Q: The target's chain ends in a tryptophan, the bulkiest side chain at the site in question. What protein is this, and what is set against it?

A: It is a leucine-rich repeat domain-containing protein from Streptomyces, possibly just one domain of it, facing a 71-residue minibinder. All structures and binding effects here are model predictions, and experiments might disagree.

Q: The target reads: MLEYLVLDNTDVVDLQPLRELRCLTFLSAAGTDVLDIADVPESLEQLSLSQTKVSDIARVRSLTSLRRINLDYAPVRDLRPLSDVPTLKYVSLLQAQAGIPEDLELRGVEVNYRSWPAW

The starting binder, which has no reliable predicted pose, reads: MKPPPYKVEKFPENDFDELKEKVKEYKDKGYNVVVVASPEDNGFIDKIYYAASSEDIKEVLELIAKLFASS

Predicted structure:
């Protein structure tokens, strides 16, 4: 039962192998060339995409346990999918390319810039 | 003859500071480094998987997925 996976600063691009890891709660792909998160497991509670090439985060709507997401330096242009994640508590948005949806602030979602721990 | 696609190093404790130092060491040597933590009967075991090349990182991910897909 795998709960925790760090891929930071590797040459990984394709997350398809991860789609069957149904107990995974923590995934960091920071500093990779990942473009597409369609294959991340729905069990995720924490996801870091800092300094990736991810621009489309619609997949987060399927991540029904997601509590924390890091999008620092990611080229995300539309943050509205985050509004459809009722479990979300924290968003990191250093250099965000779009404004946070207003309803997230009304729900008390913490919006910060910070570095995730290095791995 | 090509090198093994990965090497595994096991940490006996969840001491993330020591783990971070090992990850930095291997990354400074040019390795792709993957960190895995999974529960065991005795608690969490942190493992470092690392590969010499970008071609090997895909094999490492597929191996990890196969090892843990039934969990």
């Amino acid at each position: 039962m795998l709960e925790y996976l760090v891929l930071d600063n590797t040459d990984v691009v394709d997350l398809q192998p991860l789609r069957e890891l149904r107990c995974l709660t923590f995934l960091s792909a920071a500093g990779t060339d990942v473009l597409d998160i369609a294959d991340v497991p729905e069990s995720l509670e924490q996801l870091s995409l800092s300094q990736t090439k991810v621009s489309d985060i619609a997949r987060v709507r399927s991540l029904t346990s997601l509590r924390r997401i890091n999008l620092d330096y990611a080229p995300v242009r539309d943050l509205r999918p985050l509004s459809d994640v009722p479990t979300l508590k924290y968003v990191s948005l250093l250099q965000a390319q779009a404004g946070i949806p207003e309803d997230l602030e009304l729900r008390g979602v913490e919006v910060n810039y910070r570095s995730w721990p290095a791995w | 003859m090509k090198p093994p696609p990965y090497k595994v190093e096991k940490f006996p404790e969840n001491d993330f500071d020591e783990l971070k130092e090992k990850v930095k060491e291997y990354k400074d040597k040019g390795y792709n480094v993957v960190v895995v933590a999974s529960p065991e009967d005795n608690g969490f075991i942190d493992k470092i998987y690392y590969a010499a090349s970008s071609e090997d990182i895909k094999e490492v991910l597929e191996l990890i997925a196969k090892l843990f897909a039934s969990s």

Call the best design so far the incumbent. Could the binder swaps Lys27Arg/Val33Ile/Leu61Gly/Glu62Ser cost it some predicted grip?

A: Yes, the modelled grip loosens. The swaps fall in the first helix, second strand and second helix. Neither design docks convincingly, so contacts offer no explanation. The start remains the incumbent.

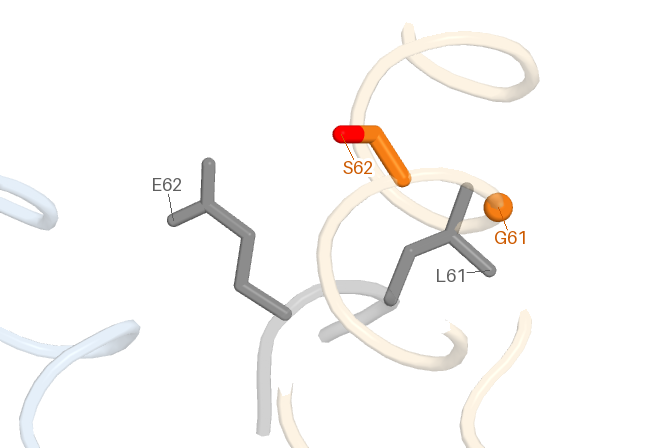
Leu61Gly/Glu62Ser, with the old binder laid onto the new pose, old side chains gray and new ones orange; target residues, blue in these close-ups, are too distant to appear. The close-ups each come from a single predicted structure, whose polar contacts are dashed; only those that persist from model to model count as bonds in the text.

Q: Is Ile57Met, in the second helix, predicted to be harmful or helpful?

A: Neither; roughly neutral. One greasy side chain replaces another, the pose remains uncertain, and the swap is dropped.

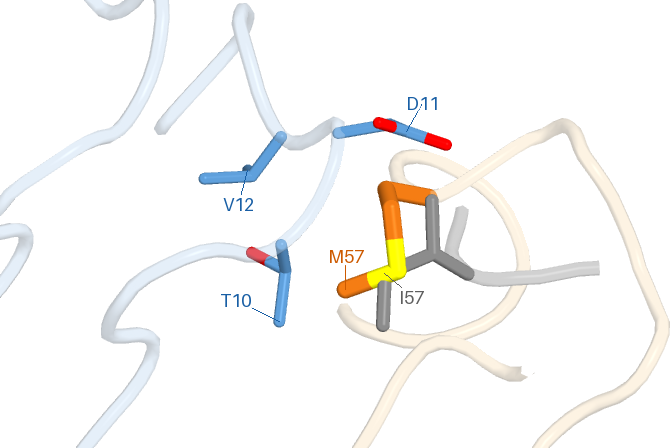
Ile57Met, with target Thr10, Asp11 and Val12.

Q: What is the computed verdict on Phe16Leu/Leu61Arg: help, hindrance or neither?

A: A hindrance, so the start stands. The first helix loses an aromatic ring and the second gains a charge, but without a trustworthy pose the cause is unclear.

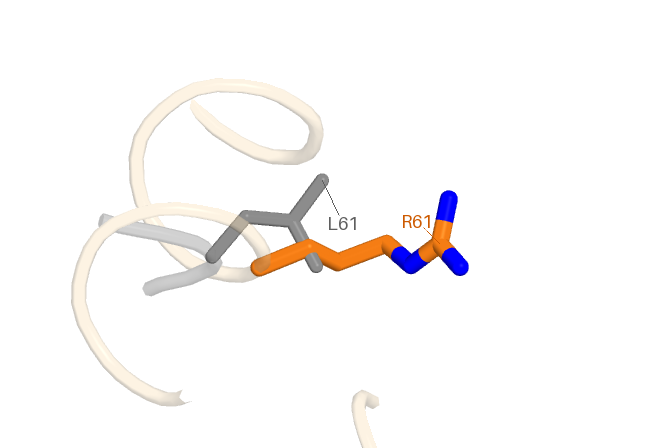
Leu61Arg, with the old binder laid onto the new pose and no target residue near enough to draw.

Q: With Phe68Tyr, is predicted binding tightened or loosened?

A: Tightened, by the look of it, and this mutant becomes the incumbent. A definite pose emerges, with Tyr68 in the second helix resting on target Leu2 and the binder's second strand pairing with the target's strand at Glu3 and Tyr4. The swap adds only a hydroxyl, and no hydrogen bond from it to the target accounts for the gain.

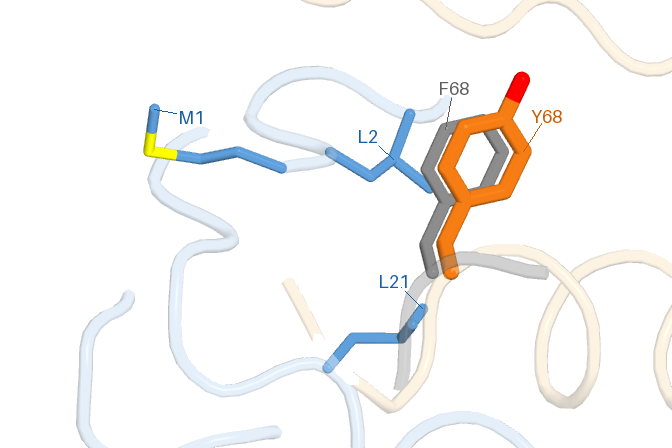
Phe68Tyr, with target Met1, Leu2 and Leu21.

Q: What is the net modelled effect of Asn32Val/Ile64Leu/Tyr68Gln?

A: A large net loss, with no dependable pose left. In the incumbent, second-strand Asn32 lies against target Thr10 and Asp11 and hydrogen-bonds to the latter's backbone, which a valine side chain cannot do. Glutamine removes the ring from target Leu2, a residue Ile64 only grazes. Either loss could matter, and the mutant is discarded.

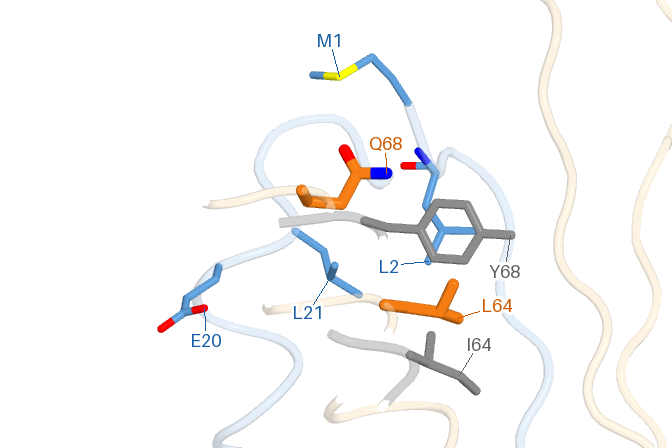
Tyr68Gln/Ile64Leu, with target Met1, Leu2, Glu20 and Leu21.

Q: Would Lys27Gln/Asn32Glu/Val34Phe/Val36Tyr be expected to mature affinity?

A: No, predicted affinity erodes sharply, and the incumbent stays. The pose dissolves, taking with it Lys27's hydrogen bond to the backbone of target Asp8. Binder Val34 and Val36 normally sit on target Leu7 and Leu2, where large rings may not fit, and Glu32 would bring an acid toward target Asp11.

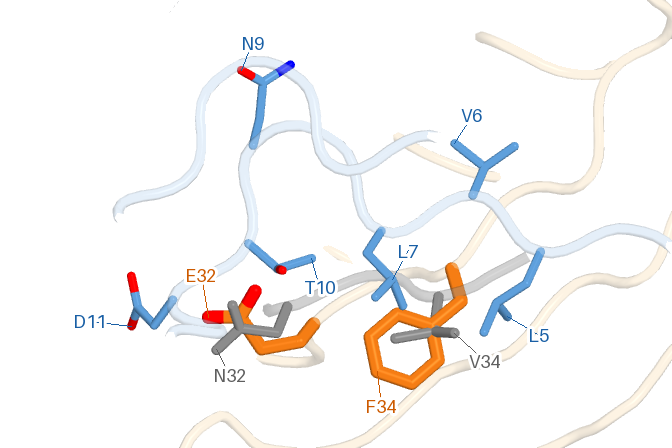
Asn32Glu/Val34Phe, with target Leu5, Val6, Leu7, Asn9, Thr10 and Asp11.

Q: Could Ala69Lys, in the binder's tail, cost any grip?

A: No, the predicted grip stays about as before. Alanine brushes target Glu20 and Leu21, while lysine settles against Glu20, and binder Ile57 loses touch with target Val12. Meeting an opposite charge brings no evident reward, so Ala69 stays.

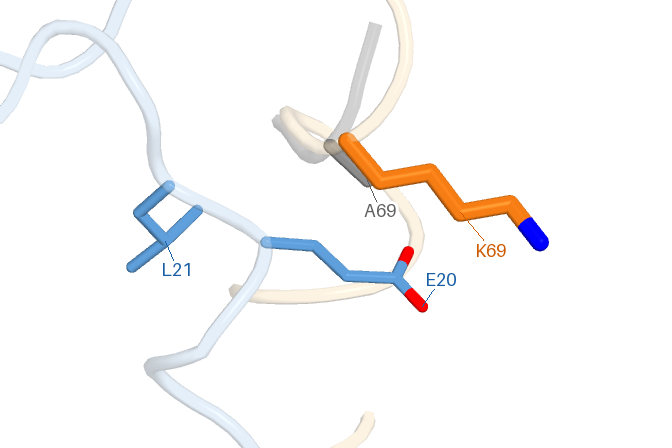
Ala69Lys, with target Glu20 and Leu21.

Q: Is Ala37Leu/Lys58Arg/Tyr68Asp harmful or helpful to the modelled complex?

A: Harmful, and it is set aside with its pose in doubt. Binder Ala37 forms backbone hydrogen bonds with target Glu3 and Tyr4 and tucks against Tyr4, so leucine may crowd the pairing. Aspartate is also a poor partner for greasy target Leu2. Binder Lys58 only skims target Asp14, making it a less obvious suspect.

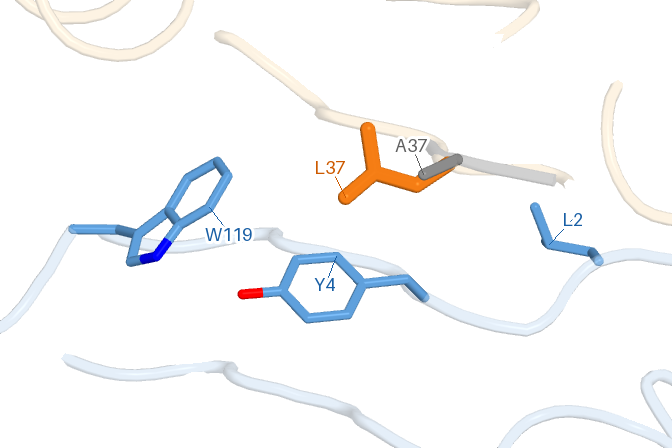
Ala37Leu, with target Leu2, Tyr4 and Trp119.

Q: And the verdict on Lys27Arg/Ala37Gly/Leu61Met/Glu62Lys?

A: A predicted help, and all four swaps carry forward. Arg27 keeps the bond to target Asp8's backbone and adds packing and a backbone bond at Trp119, the terminal tryptophan. Gly37 preserves the strand pairing without leaning on target Tyr4, which now hydrogen-bonds to binder Asp46. Met61 covers target Leu7, Val12 and Pro17, as leucine does, and also reaches Leu18. Against that, position 62 gives up target Pro17, and binder Ile57 leaves target Thr10. Wider coverage may explain the gain, but no swap can claim it alone.

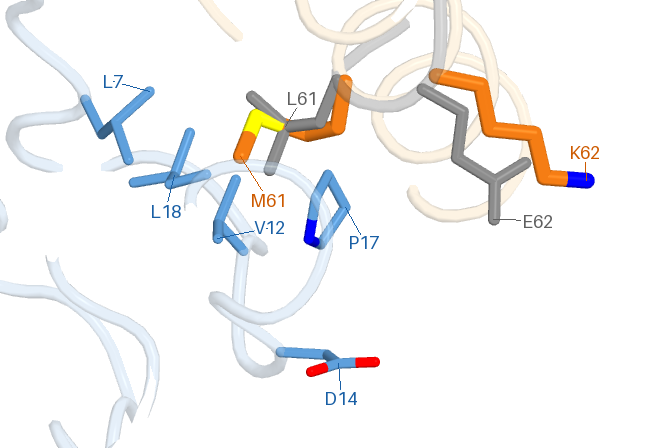
Leu61Met/Glu62Lys, with target Leu7, Val12, Asp14, Pro17 and Leu18.

Q: With Ser70Asn, is computed binding tightened or loosened?

A: Seemingly neither. In the tail, serine makes no lasting contact and asparagine merely grazes target Glu20 and Arg22. The incumbent keeps serine.

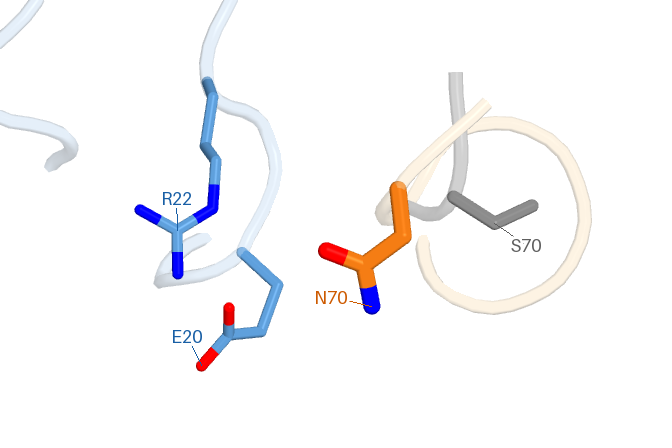
Ser70Asn, with target Glu20 and Arg22.

Q: What is the net effect of Asn32Thr/Ser54Ala/Met61Glu/Ala65Lys?

A: A large predicted loss, and the mutant is dropped without a credible pose. Binder Asn32 and Ser54 both hydrogen-bond to target Asp11 in the incumbent, and Ala65 rests on target Pro17. Glu61 would put a charge on the hydrophobic patch that methionine covers, a plausible but unisolated cause.

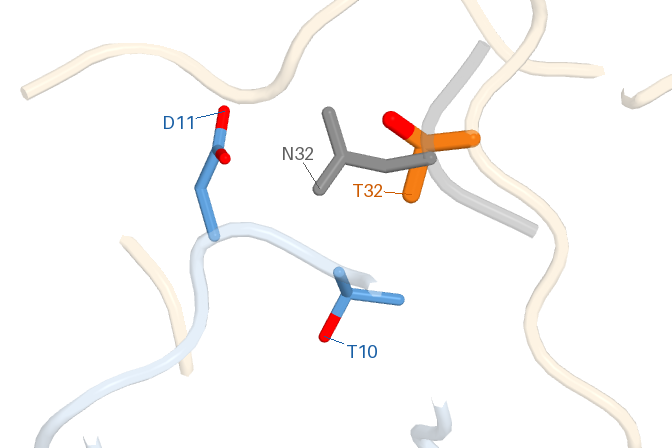
Asn32Thr, with target Thr10 and Asp11.

Q: Would Ser71Glu count as affinity-maturing?

A: No, predicted affinity stays flat, and serine remains. It packs against target Met1 and bonds to its backbone, whereas glutamate hardly reaches it. Binder Ser54 also loses its bond to target Asp11, so both bonds look dispensable.

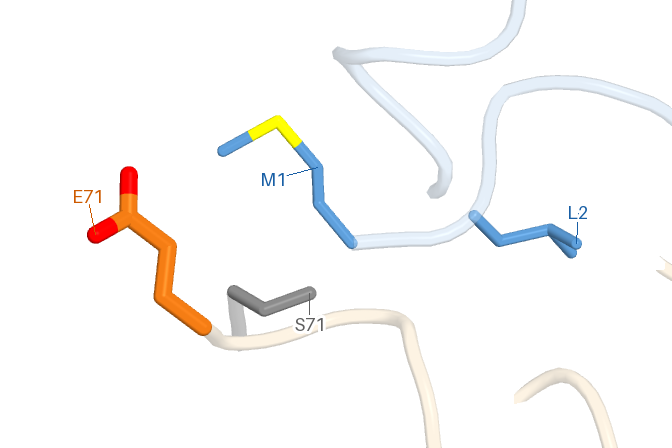
Ser71Glu, with target Met1 and Leu2.

Q: Could Val35Ser/Gly37Asp/Ile64Val cost the binder grip?

A: Yes, the modelled grip loosens greatly and the docking becomes unreliable, so the incumbent holds. Binder Val35 pairs its backbone with target Val6 and packs on Val6 and Trp119. Serine is less greasy and less suited to a strand, while Asp37 would add bulk and charge near target Glu3. Disturbed pairing seems likelier than any loss at Ile64, whose contacts with target Leu2, Leu5 and Leu21 are faint.

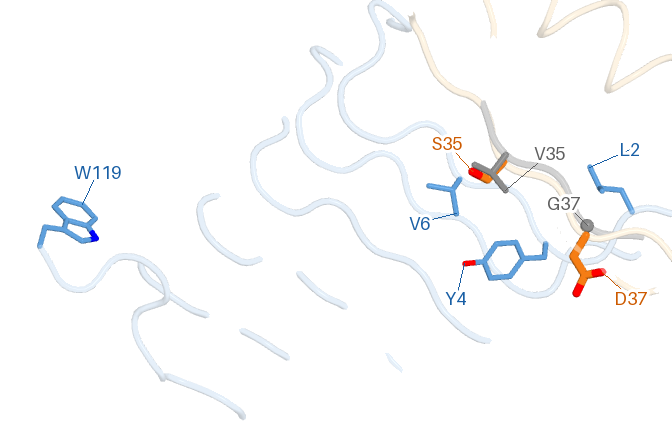
Val35Ser/Gly37Asp, with target Leu2, Tyr4, Val6 and Trp119.

Q: Is Leu19Met/Arg27Glu/Asn32Gln/Ser71Gln harmful or helpful?

A: Neither in the predictions, and nothing is kept. Met19 still meets target Trp119, Gln32 retains the bonds to target Asp11, and Gln71 still holds target Met1. Glu27 forfeits arginine's bonds and only brushes target Asp8 and Asn9, while binder Ile57 leaves target Asp11. Arginine's bonds may be expendable, unless another swap compensates.

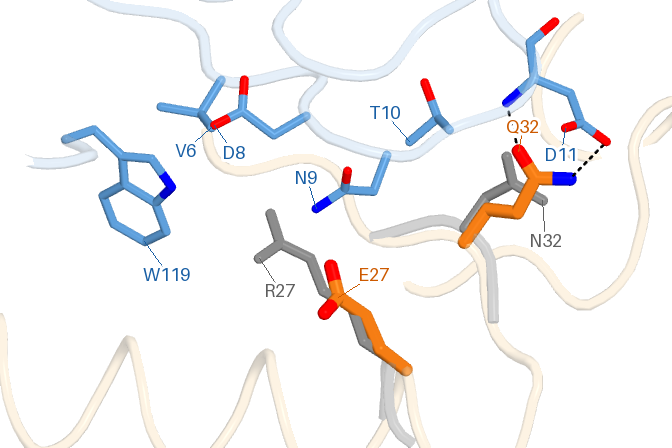
Asn32Gln/Arg27Glu, with target Val6, Asp8, Asn9, Thr10, Asp11 and Trp119.

Q: What is the verdict on Asn32Asp/Phe44Lys?

A: A predicted hindrance, so it is dropped. Asp32 keeps the backbone bond to target Asp11 but loses the side-chain bond and sets like charges close together. In the third strand, Phe44 lies on target Glu3 and Tyr4, whereas lysine finds no steady partner, and binder Asp46 lets go of Tyr4. Repulsion and lost packing could both contribute.

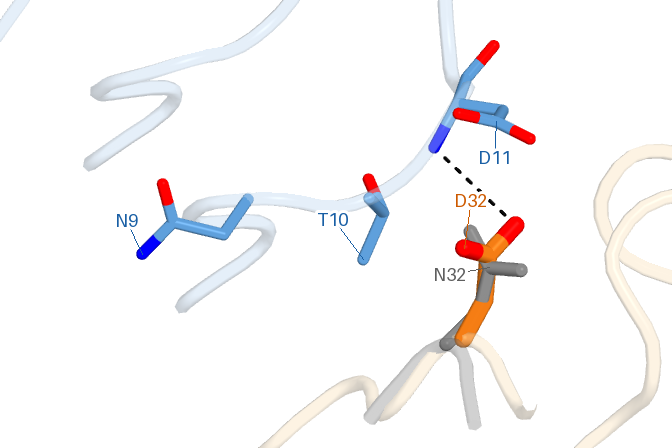
Asn32Asp, with target Asn9, Thr10 and Asp11.

Q: With Val36Thr/Ser54Ala, is binding tightened or loosened?

A: Tightened, the predictions suggest, giving a new incumbent. Thr36, shaped much like valine, stays on target Leu2. Ala54 stays against target Asp11 but gives up serine's hydrogen bond. These contacts do not explain the gain, though they suggest Ser54Ala is not by itself the trouble in the earlier mutant carrying it.

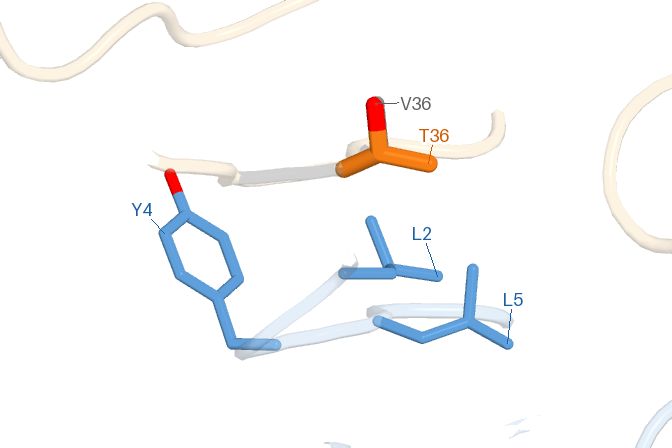
Val36Thr, with target Leu2, Tyr4 and Leu5.

Q: What is the net effect of Asn32Gln/Asp46Tyr/Ser70Asn?

A: A net gain in computed binding, and all three are kept. Gln32 preserves the contacts with target Thr10 and Asp11. Third-strand Tyr46 trades a hydrogen bond to target Tyr4 for packing against it. Binder Asn70 and Ser71 gain backbone bonds to target Glu20 and Cys23 respectively, while Ile57 leaves target Asp11 and Val12. Ser70Asn alone is neutral earlier, so the new ring or the combination may be responsible.

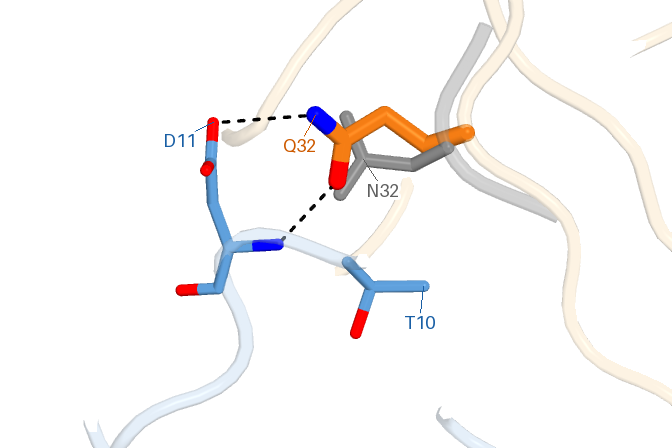
Asn32Gln, with target Thr10 and Asp11.

Q: Would Arg27Trp/Ala65Gly be considered affinity-maturing?

A: Yes, it matures predicted affinity and takes over as incumbent. Trp27 replaces arginine's backbone bonds to target Asp8 and Trp119 with broad packing on both. Gly65 trades alanine's packing on target Pro17 for light contact with Pro17 and Leu21. Aromatic packing is an appealing explanation, but the swaps are not separated.

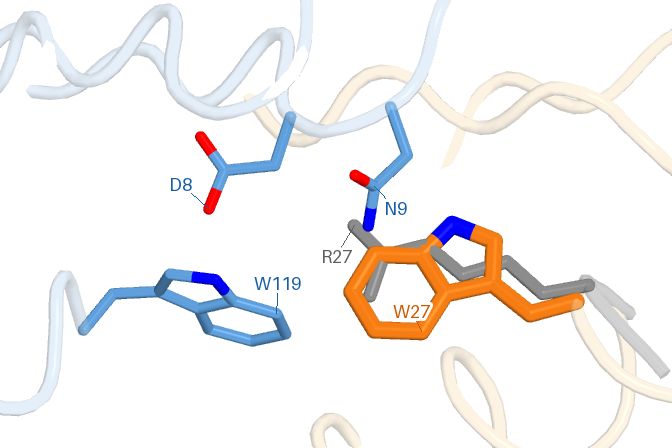
Arg27Trp, with target Asp8, Asn9 and Trp119.

Q: Which design is best overall?

A: That one, with a confident modelled interface and far better predicted binding than the start. It carries Lys27Trp/Asn32Gln/Val36Thr/Ala37Gly/Asp46Tyr/Ser54Ala/Leu61Met/Glu62Lys/Ala65Gly/Phe68Tyr/Ser70Asn.

Its sequence is: MKPPPYKVEKFPENDFDELKEKVKEYWDKGYQVVVTGSPEDNGFIYKIYYAASAEDIKEVMKLIGKLYANS

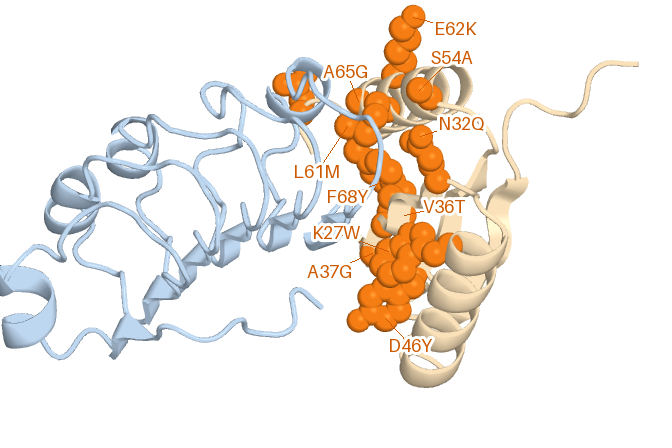
The whole final complex, target pale blue and binder pale orange, with side chains that differ from the start as orange spheres.

Q: What does this target want from a binder?

A: The predictions favor a strand that pairs with target Glu3, Tyr4 and Val6, with compact side chains at binder positions 34 to 36 and very little at 37. Around it they favor nonpolar cover: binder Phe16, Val23 and Trp27, joined by Lys20, around target Trp119; Met61 on target Leu7, Val12, Pro17 and Leu18; and rings at 44 and 46 against target Glu3 and Tyr4. Tyr68, on target Met1 and Leu2, is the only swap that improves predicted binding unaccompanied.

At the edges, they favor a neutral amide at binder position 32 to hydrogen-bond with target Asp11, and a tail whose backbone bonds to target Glu20, Arg22 and Cys23. They disfavor an acid at 32, bulky side chains along the paired strand, a charge at 61 and loss of the ring at 68, though each of those warnings comes from mutants with several swaps.